User: What chemical problem does a binder face on this plant ACB domain-containing protein?

Reply: The site is largely helical and mixes aromatic and aliphatic side chains with charged and polar ones. A binder has to cover the greasy parts without stranding polar groups away from water. The binder here is a 118-residue nanobody. Every structure is a prediction, and the binding outcomes are computed from those structures rather than measured.

User: These are the sequences, numbered sequentially along each chain rather than by an antibody scheme.

Target: MGLKEKFEEHHLKDKLLPGTIDHKDMLILYGLYKQAKIGNVNTDPSTFSNGIDIAMWDAWKAVEGKPTDEAMTEYIAKVKALVHETSTSSLTICHCCSIC

Starting nanobody: EVQLQASGGGLVQPGGSLRLSCAASGIISDLDAISWYRQAPGKQREVVATIFIFGVTNYQDSVEGRFTISRDMAKNTVYLQMNSLKPEDTAVYFCNARNFEGGGPSYWGQGTQVTVSS

In silico complex, binder last:
Amino acid sequence: MGLKEKFEEHHLKDKLLPGTIDHKDMLILYGLYKQAKIGNVNTDPSTFSNGIDIAMWDAWKAVEGKPTDEAMTEYIAKVKALVHETSTSSLTICHCCSIC
Amino acid sequence: EVQLQASGGGLVQPGGSLRLSCAASGIISDLDAISWYRQAPGKQREVVATIFIFGVTNYQDSVEGRFTISRDMAKNTVYLQMNSLKPEDTAVYFCNARNFEGGGPSYWGQGTQVTVSS
Repeated sequence: MGLKEKFEEHHLKDKLLPGTIDHKDMLILYGLYKQAKIGNVNTDPSTFSNGIDIAMWDAWKAVEGKPTDEAMTEYIAKVKALVHETSTSSLTICHCCSIC
Repeated sequence: EVQLQASGGGLVQPGGSLRLSCAASGIISDLDAISWYRQAPGKQREVVATIFIFGVTNYQDSVEGRFTISRDMAKNTVYLQMNSLKPEDTAVYFCNARNFEGGGPSYWGQGTQVTVSS
């Protein structure tokens, strides 16, 4: 399976991420996704009127210049890490409780 | 092209609850953000809640803890659950979908009236 196909497969998986990922992780994931999908940031943030939209843009800007293949690789790694952390945290909490 | 239709508004007493729906026609899975806005009489339209491409949410301070934005990808619909409603929540509520690419689309739905009054 090629890198682009793995990237698209992992993009579908990111829709299954639980609502527990924080804004910092979401911004990292978003920046890598846009760099991989579109390339360098291509809008002017002065047109945005709220802080989270600006933060989304900043996250994309932060990876400006990153090669597409590198962005795809890092995106895949980040999705895998978040899926693993969520699953491990849930399992760890269950293991630490005597109710499991 | 995405077309958006907001619904679910109505008249409710203070402390009551409403659930707004924003039904989309077209593909919303590639959009970066979907937001609920509101506009009270004589005021500018303001963002109330946003759900982003990966399911993370953000809220205006005045509604955090009372409002919940969510989405149902199977129904292509975004919701705003509004609890503990106050008279200052009275407004026309609109949904918006957008992305942050150059030349990227921004779509607005027609609004639905929410009135909180005893």

Each candidate is compared with the parent sequence, the best design so far. What does T to I at position 50, in the nanobody's CDR2, do?

Reply: Predicted binding is reduced. Binder T50 has no steady contact with the target, and with isoleucine the complex has no reliable pose. No lost contact explains this, though threonine may help support the loop.

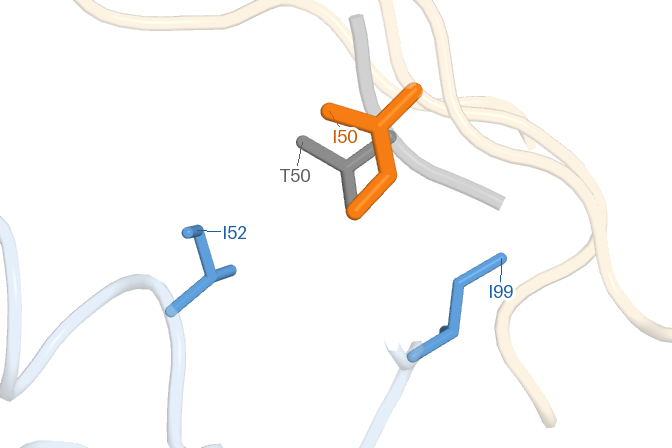
T to I at position 50 near target I52 and I99, with the old side chain gray, the new one orange and target residues blue. Dashes in these pictures mark polar contacts in a single prediction; the text goes by what most predictions agree on, which may be fewer bonds.

User: What about D to F at position 32, in CDR1?

Reply: Predicted affinity falls sharply. Binder D32 forms a salt bridge with target K34 and both hydrogen-bonds to and rests against target Y30. The candidate cannot be placed with confidence. Phenylalanine offers neither a charge nor a hydrogen-bonding group, which probably makes it a poor partner for this polar spot.

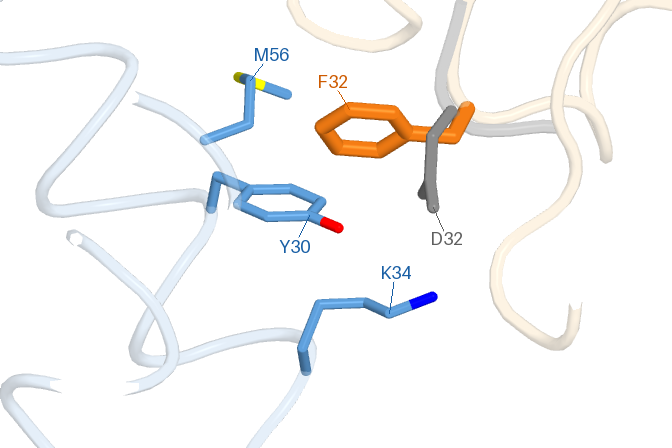
D to F at position 32, overlaid on the parent's pose, with target Y30, K34 and M56.

User: And F to W at position 100, in CDR3?

Reply: This candidate underperforms in silico. Binder F100 lies against target F48, D53 and M56, while its backbone hydrogen-bonds to target T43. Tryptophan keeps only F48 and D53, and the neighboring binder E101 loses target W60. The larger ring seems to unseat this stretch of the loop.

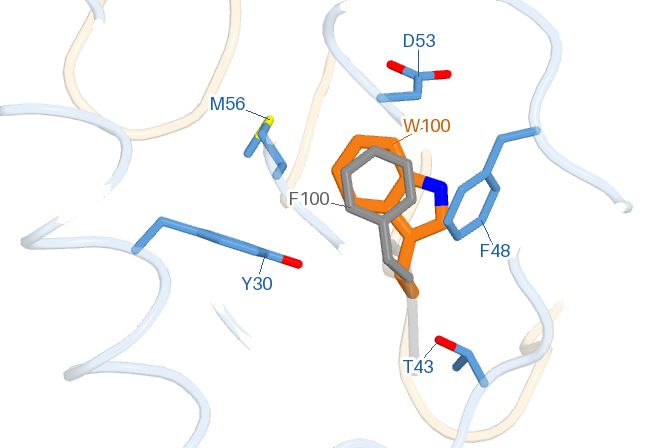
F to W at position 100, with target Y30, T43, F48, D53 and M56.

User: How does G to N at position 102, also in CDR3, fare?

Reply: Predicted binding is essentially unchanged, so the parent sequence stays. The glycine's backbone hydrogen bond to target N42 disappears, and asparagine only grazes target T43. Binder F54 also loses target D14. Neither lost contact appears to be decisive.

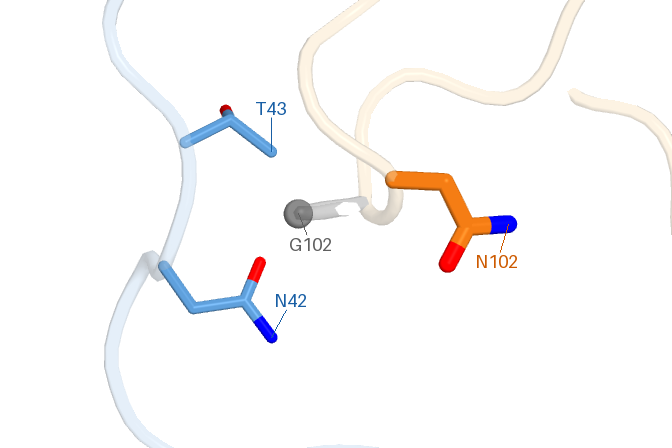
G to N at position 102, with target N42 and T43.

User: What happens with F to W at position 54, in CDR2?

Reply: The candidate is expected to be a much weaker binder. Binder F54 nestles among target D14, M26, L29, Y30 and Y33, and with tryptophan no dependable pose emerges. A space that accommodates one ring may be the wrong shape for two fused rings.

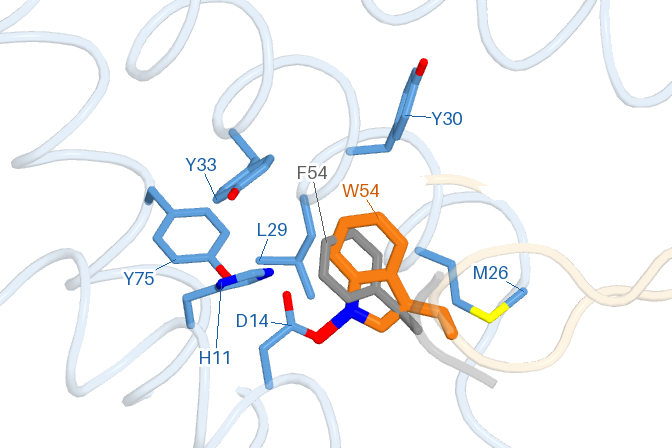
F to W at position 54, with target residues including D14, M26, L29, Y30 and Y33.

User: And F to R at position 54?

Reply: Predicted binding is greatly reduced, and the binder's placement is again uncertain. Arginine might in principle pair with target D14, but most of the phenylalanine's neighbors are hydrophobic or aromatic. Putting a flexible, charged chain among them is probably costly.

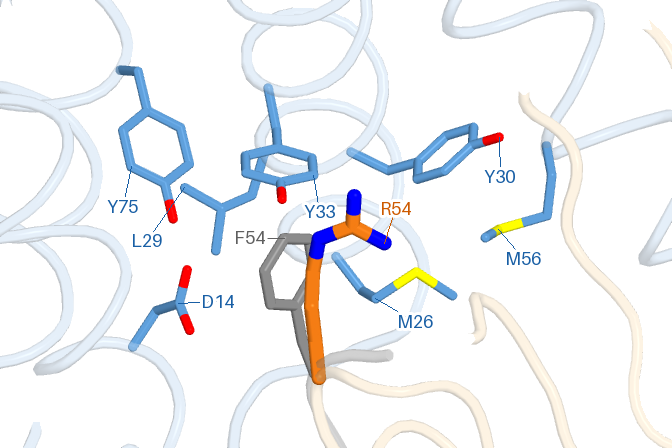
F to R at position 54, overlaid on the parent's pose, with target residues including D14, M26, L29, Y30 and Y33.

User: What does G to Y at position 104, in CDR3, do?

Reply: It outperforms the parent sequence in silico and is carried forward. Glycine makes no lasting contact, whereas tyrosine leans on target T47 and F48 and hydrogen-bonds to target D53 and to both the side chain and backbone of S49. A ring tipped with a hydroxyl plausibly suits this mix of aromatic and polar partners. Elsewhere, binder F100 gains target Y30 and binder F54 loses target M26.

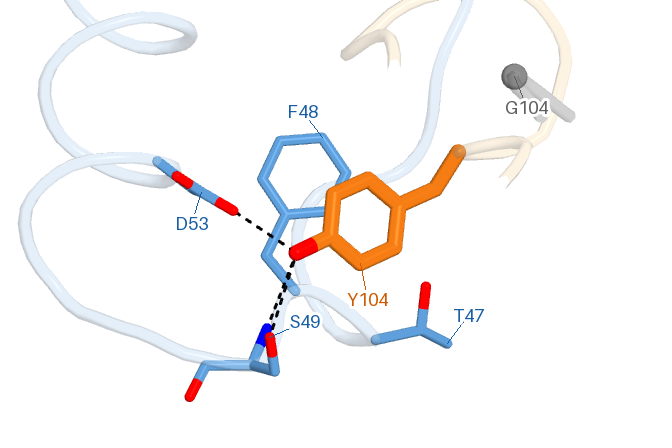
G to Y at position 104, with the earlier binder overlaid on the new pose, beside target T47, F48, S49 and D53.

User: What about Y to I at position 104?

Reply: Predicted affinity falls. The tyrosine's packing and hydrogen bonds all vanish, and isoleucine finds no steady partner. It is shorter and has no hydroxyl, so hydrophobicity alone seems insufficient here.

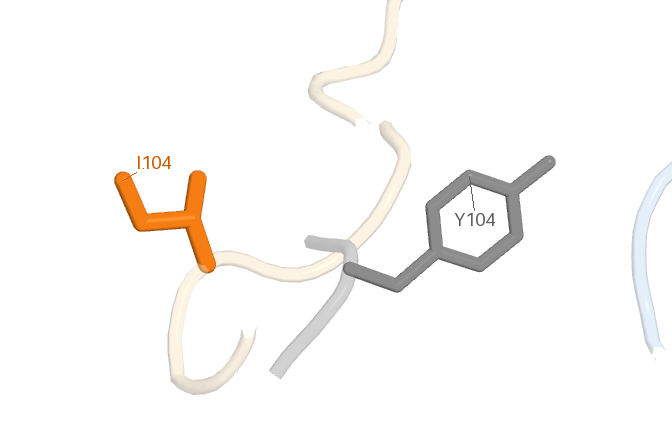
Y to I at position 104, with the earlier binder overlaid on the new pose and no target residue close enough to draw.

User: And G to R at position 102?

Reply: Predicted binding stays about level, and glycine is retained. Like asparagine, arginine gives up the backbone hydrogen bond to target N42 and just brushes T43. Binder Y104 also loses target T47. Two quite different side chains are tolerated, suggesting that this position lies at the interface's edge.

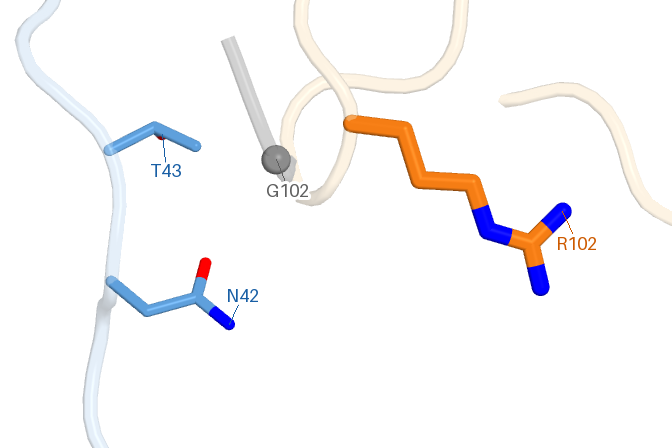
G to R at position 102, with target N42 and T43.

User: How does R to Y at position 98, in CDR3, turn out?

Reply: The candidate is expected to be a weaker binder. The salt bridge from binder R98 to target D53 is gone, and tyrosine makes no consistent contact. Binder F52, V56 and F100 lose their contacts with target M26, I21 and T43, respectively. New hydrogen bonds from CDR1 to target H11 and Y33, and binder F54's return to M26, apparently do not compensate.

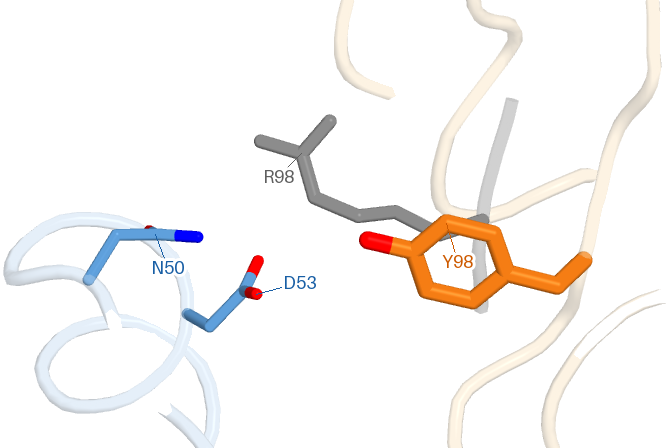
R to Y at position 98, with target N50 and D53.

User: And R to H at position 98?

Reply: It underperforms in silico. Histidine hydrogen-bonds to target D53, but it is shorter than arginine and mostly uncharged at neutral pH. CDR3 also loses its backbone hydrogen bonds to target T43 and N42, and binder Y104 loses target T47. A hydrogen bond seems an incomplete substitute for the salt bridge.

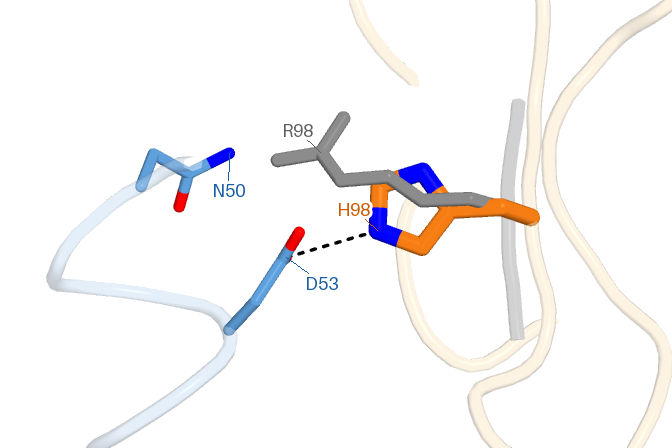
R to H at position 98, with target N50 and D53.

User: What comes of F to V at position 52, in CDR2?

Reply: Predicted affinity rises, and this candidate becomes the parent sequence. Valine touches the same target residues as phenylalanine, M26, I52 and M56, so the differences lie around it. Binder Y37, in the framework, gains a hydrogen bond to target N50, and binder I53 reaches target M26. Binder F54 gains target I21 while leaving Y30 and Y33. A smaller hydrophobic side chain may let the surfaces settle together better.

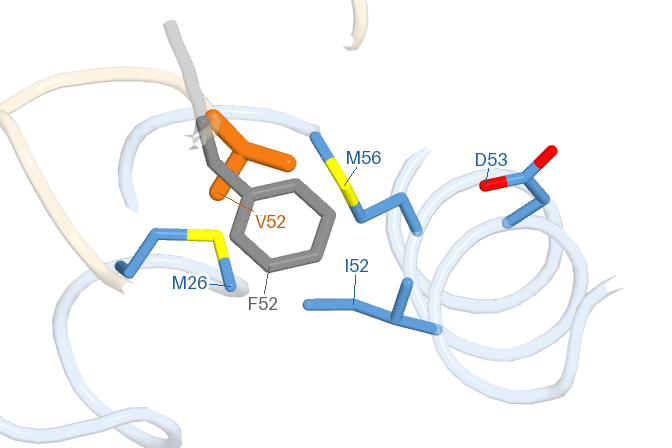
F to V at position 52, with target M26, I52, D53 and M56.

User: What about E to Q at position 101, in CDR3?

Reply: There is no appreciable change in predicted binding, and the mutation is not kept. The salt bridge to target K34 becomes a hydrogen bond, while packing against target I38 and W60 persists. At this side-chain length, a neutral polar group appears to serve about as well as a charge.

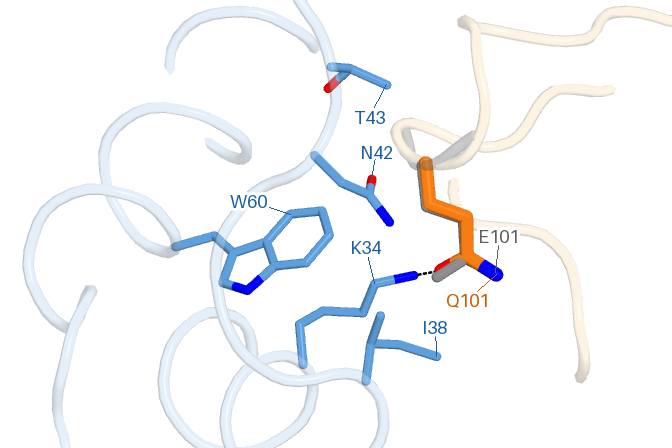
E to Q at position 101, with target residues including K34, I38 and W60.

User: What does F to W at position 54 do now that the parent sequence has V52 and Y104?

Reply: Predicted affinity drops steeply. In this parent, binder F54 sits against target L17, I21, L29 and Y75. Tryptophan loses all four and instead meets target D14, Y30 and Y33, while binder I53 loses target M26. The bulkier ring seems unable to occupy the phenylalanine's hydrophobic niche.

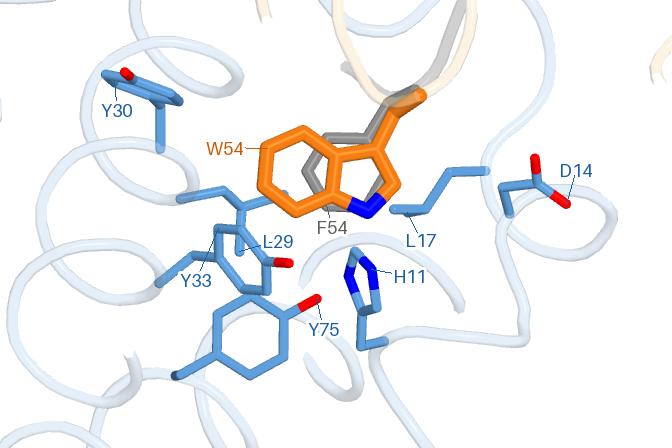
F to W at position 54, with target residues including D14, L17, L29, Y30, Y33 and Y75.

User: And V to S at position 52?

Reply: It underperforms badly in silico. Valine covers target M26, I52 and M56, whereas the serine candidate has no trustworthy pose. A small hydroxyl-bearing side chain is a poor match for three greasy ones. Taken with the phenylalanine result, this suggests the position needs to be both compact and hydrophobic.

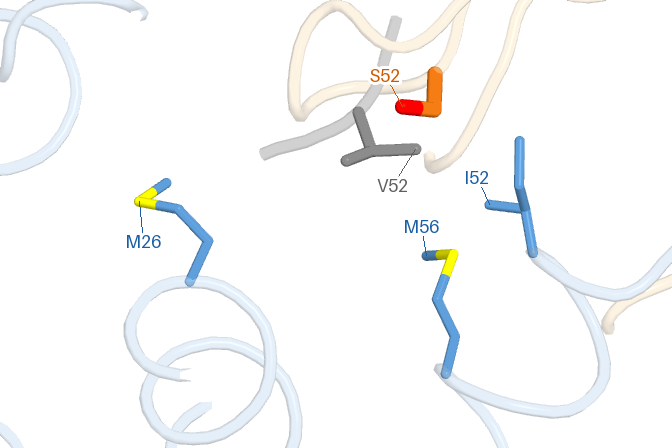
V to S at position 52, with target M26, I52 and M56.

User: How does E to D at position 101 fare?

Reply: Predicted binding is improved, and the mutation joins the parent sequence. Aspartate keeps the salt bridge to target K34 and the packing on I38 and W60, and now also packs against K34. Binder F54 picks up target D14, while binder I53 loses target H11. Since glutamine was about equal to glutamate, the benefit may come from a shorter side chain fitting more snugly.

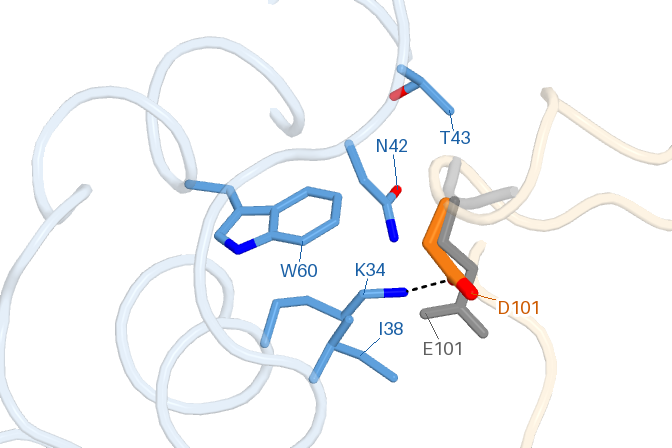
E to D at position 101, with target residues including K34, I38 and W60.

User: What about R to M at position 98?

Reply: This candidate is expected to be a far weaker binder. Arginine both packs against target D53 and forms a salt bridge with it, but methionine scarcely reaches it. Binder S35 and T50 gain hydrogen bonds to target N50, and T50 meets target I52. Meanwhile, binder Y37 loses N50, and binder I53 and D101 lose packing on target Y33 and K34, respectively. As with tyrosine and histidine, the missing positive charge is a likely cause.

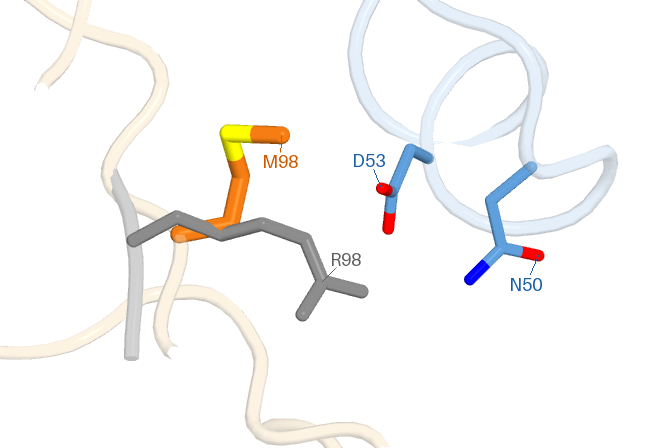
R to M at position 98, with target N50 and D53.

User: And Y to I at position 104, on the parent sequence with V52 and D101?

Reply: Predicted binding is reduced. Isoleucine again makes no stable contact, forfeiting the tyrosine's packing on target F48 and its hydrogen bonds to S49 and D53. Binder R98 also loses its packing on D53, and binder D101 loses target I38, so the tyrosine may help steady the rest of CDR3.

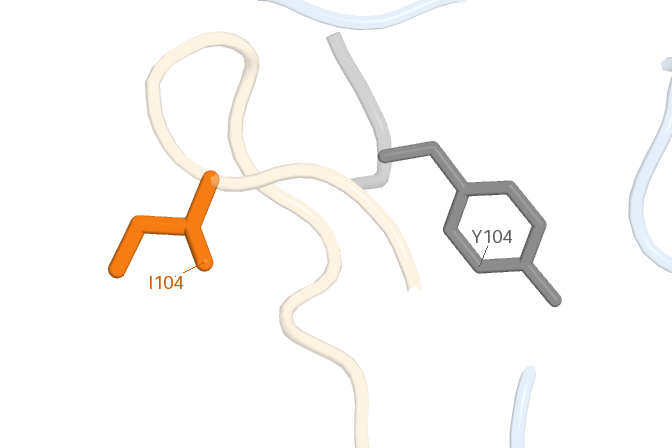
Y to I at position 104, with the earlier binder overlaid on the new pose and no target residue near enough to show.

User: Which design is best overall?

Reply: It is the one carrying G to Y at position 104, F to V at position 52 and E to D at position 101. It is expected to be a much stronger binder than the starting nanobody, although its predicted interface is only moderately confident.

Final sequence: EVQLQASGGGLVQPGGSLRLSCAASGIISDLDAISWYRQAPGKQREVVATIVIFGVTNYQDSVEGRFTISRDMAKNTVYLQMNSLKPEDTAVYFCNARNFDGGYPSYWGQGTQVTVSS

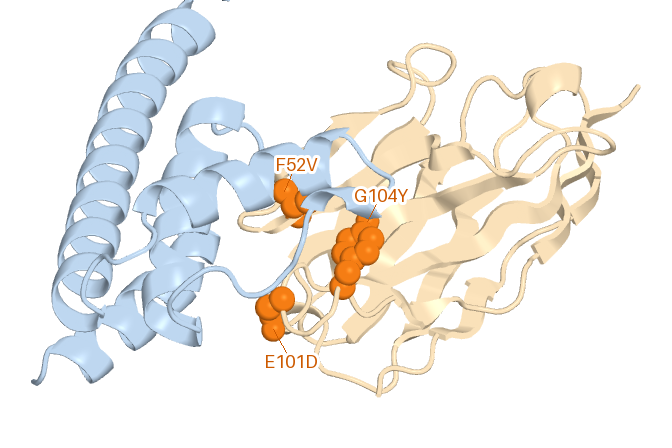
The whole final complex, with the target pale blue, the binder pale orange and the side chains that differ from the start as orange spheres.

User: So what does this target want from a binder?

Reply: The predictions favor closely fitted hydrophobic side chains alongside specific polar partners. In CDR2, that means compact valine at position 52 against target M26, I52 and M56, and phenylalanine at position 54 among target L17, I21, L29 and Y75. Binder I53 and V56 extend that surface, though neither is varied here.

In CDR3, they favor phenylalanine at position 100 against target Y30, F48 and M56, and tyrosine at position 104 to pack on F48 and hydrogen-bond to S49 and D53. Target D53 is best met by arginine at binder position 98, and target K34 by aspartates at binder positions 32 and 101. Binder position 102 tolerates asparagine or arginine with no predicted gain.

On the binder, the predictions argue against tryptophan at 54 or 100, arginine at 54, serine at 52, phenylalanine at 32, isoleucine at 50 or 104, and giving up the positive charge at 98.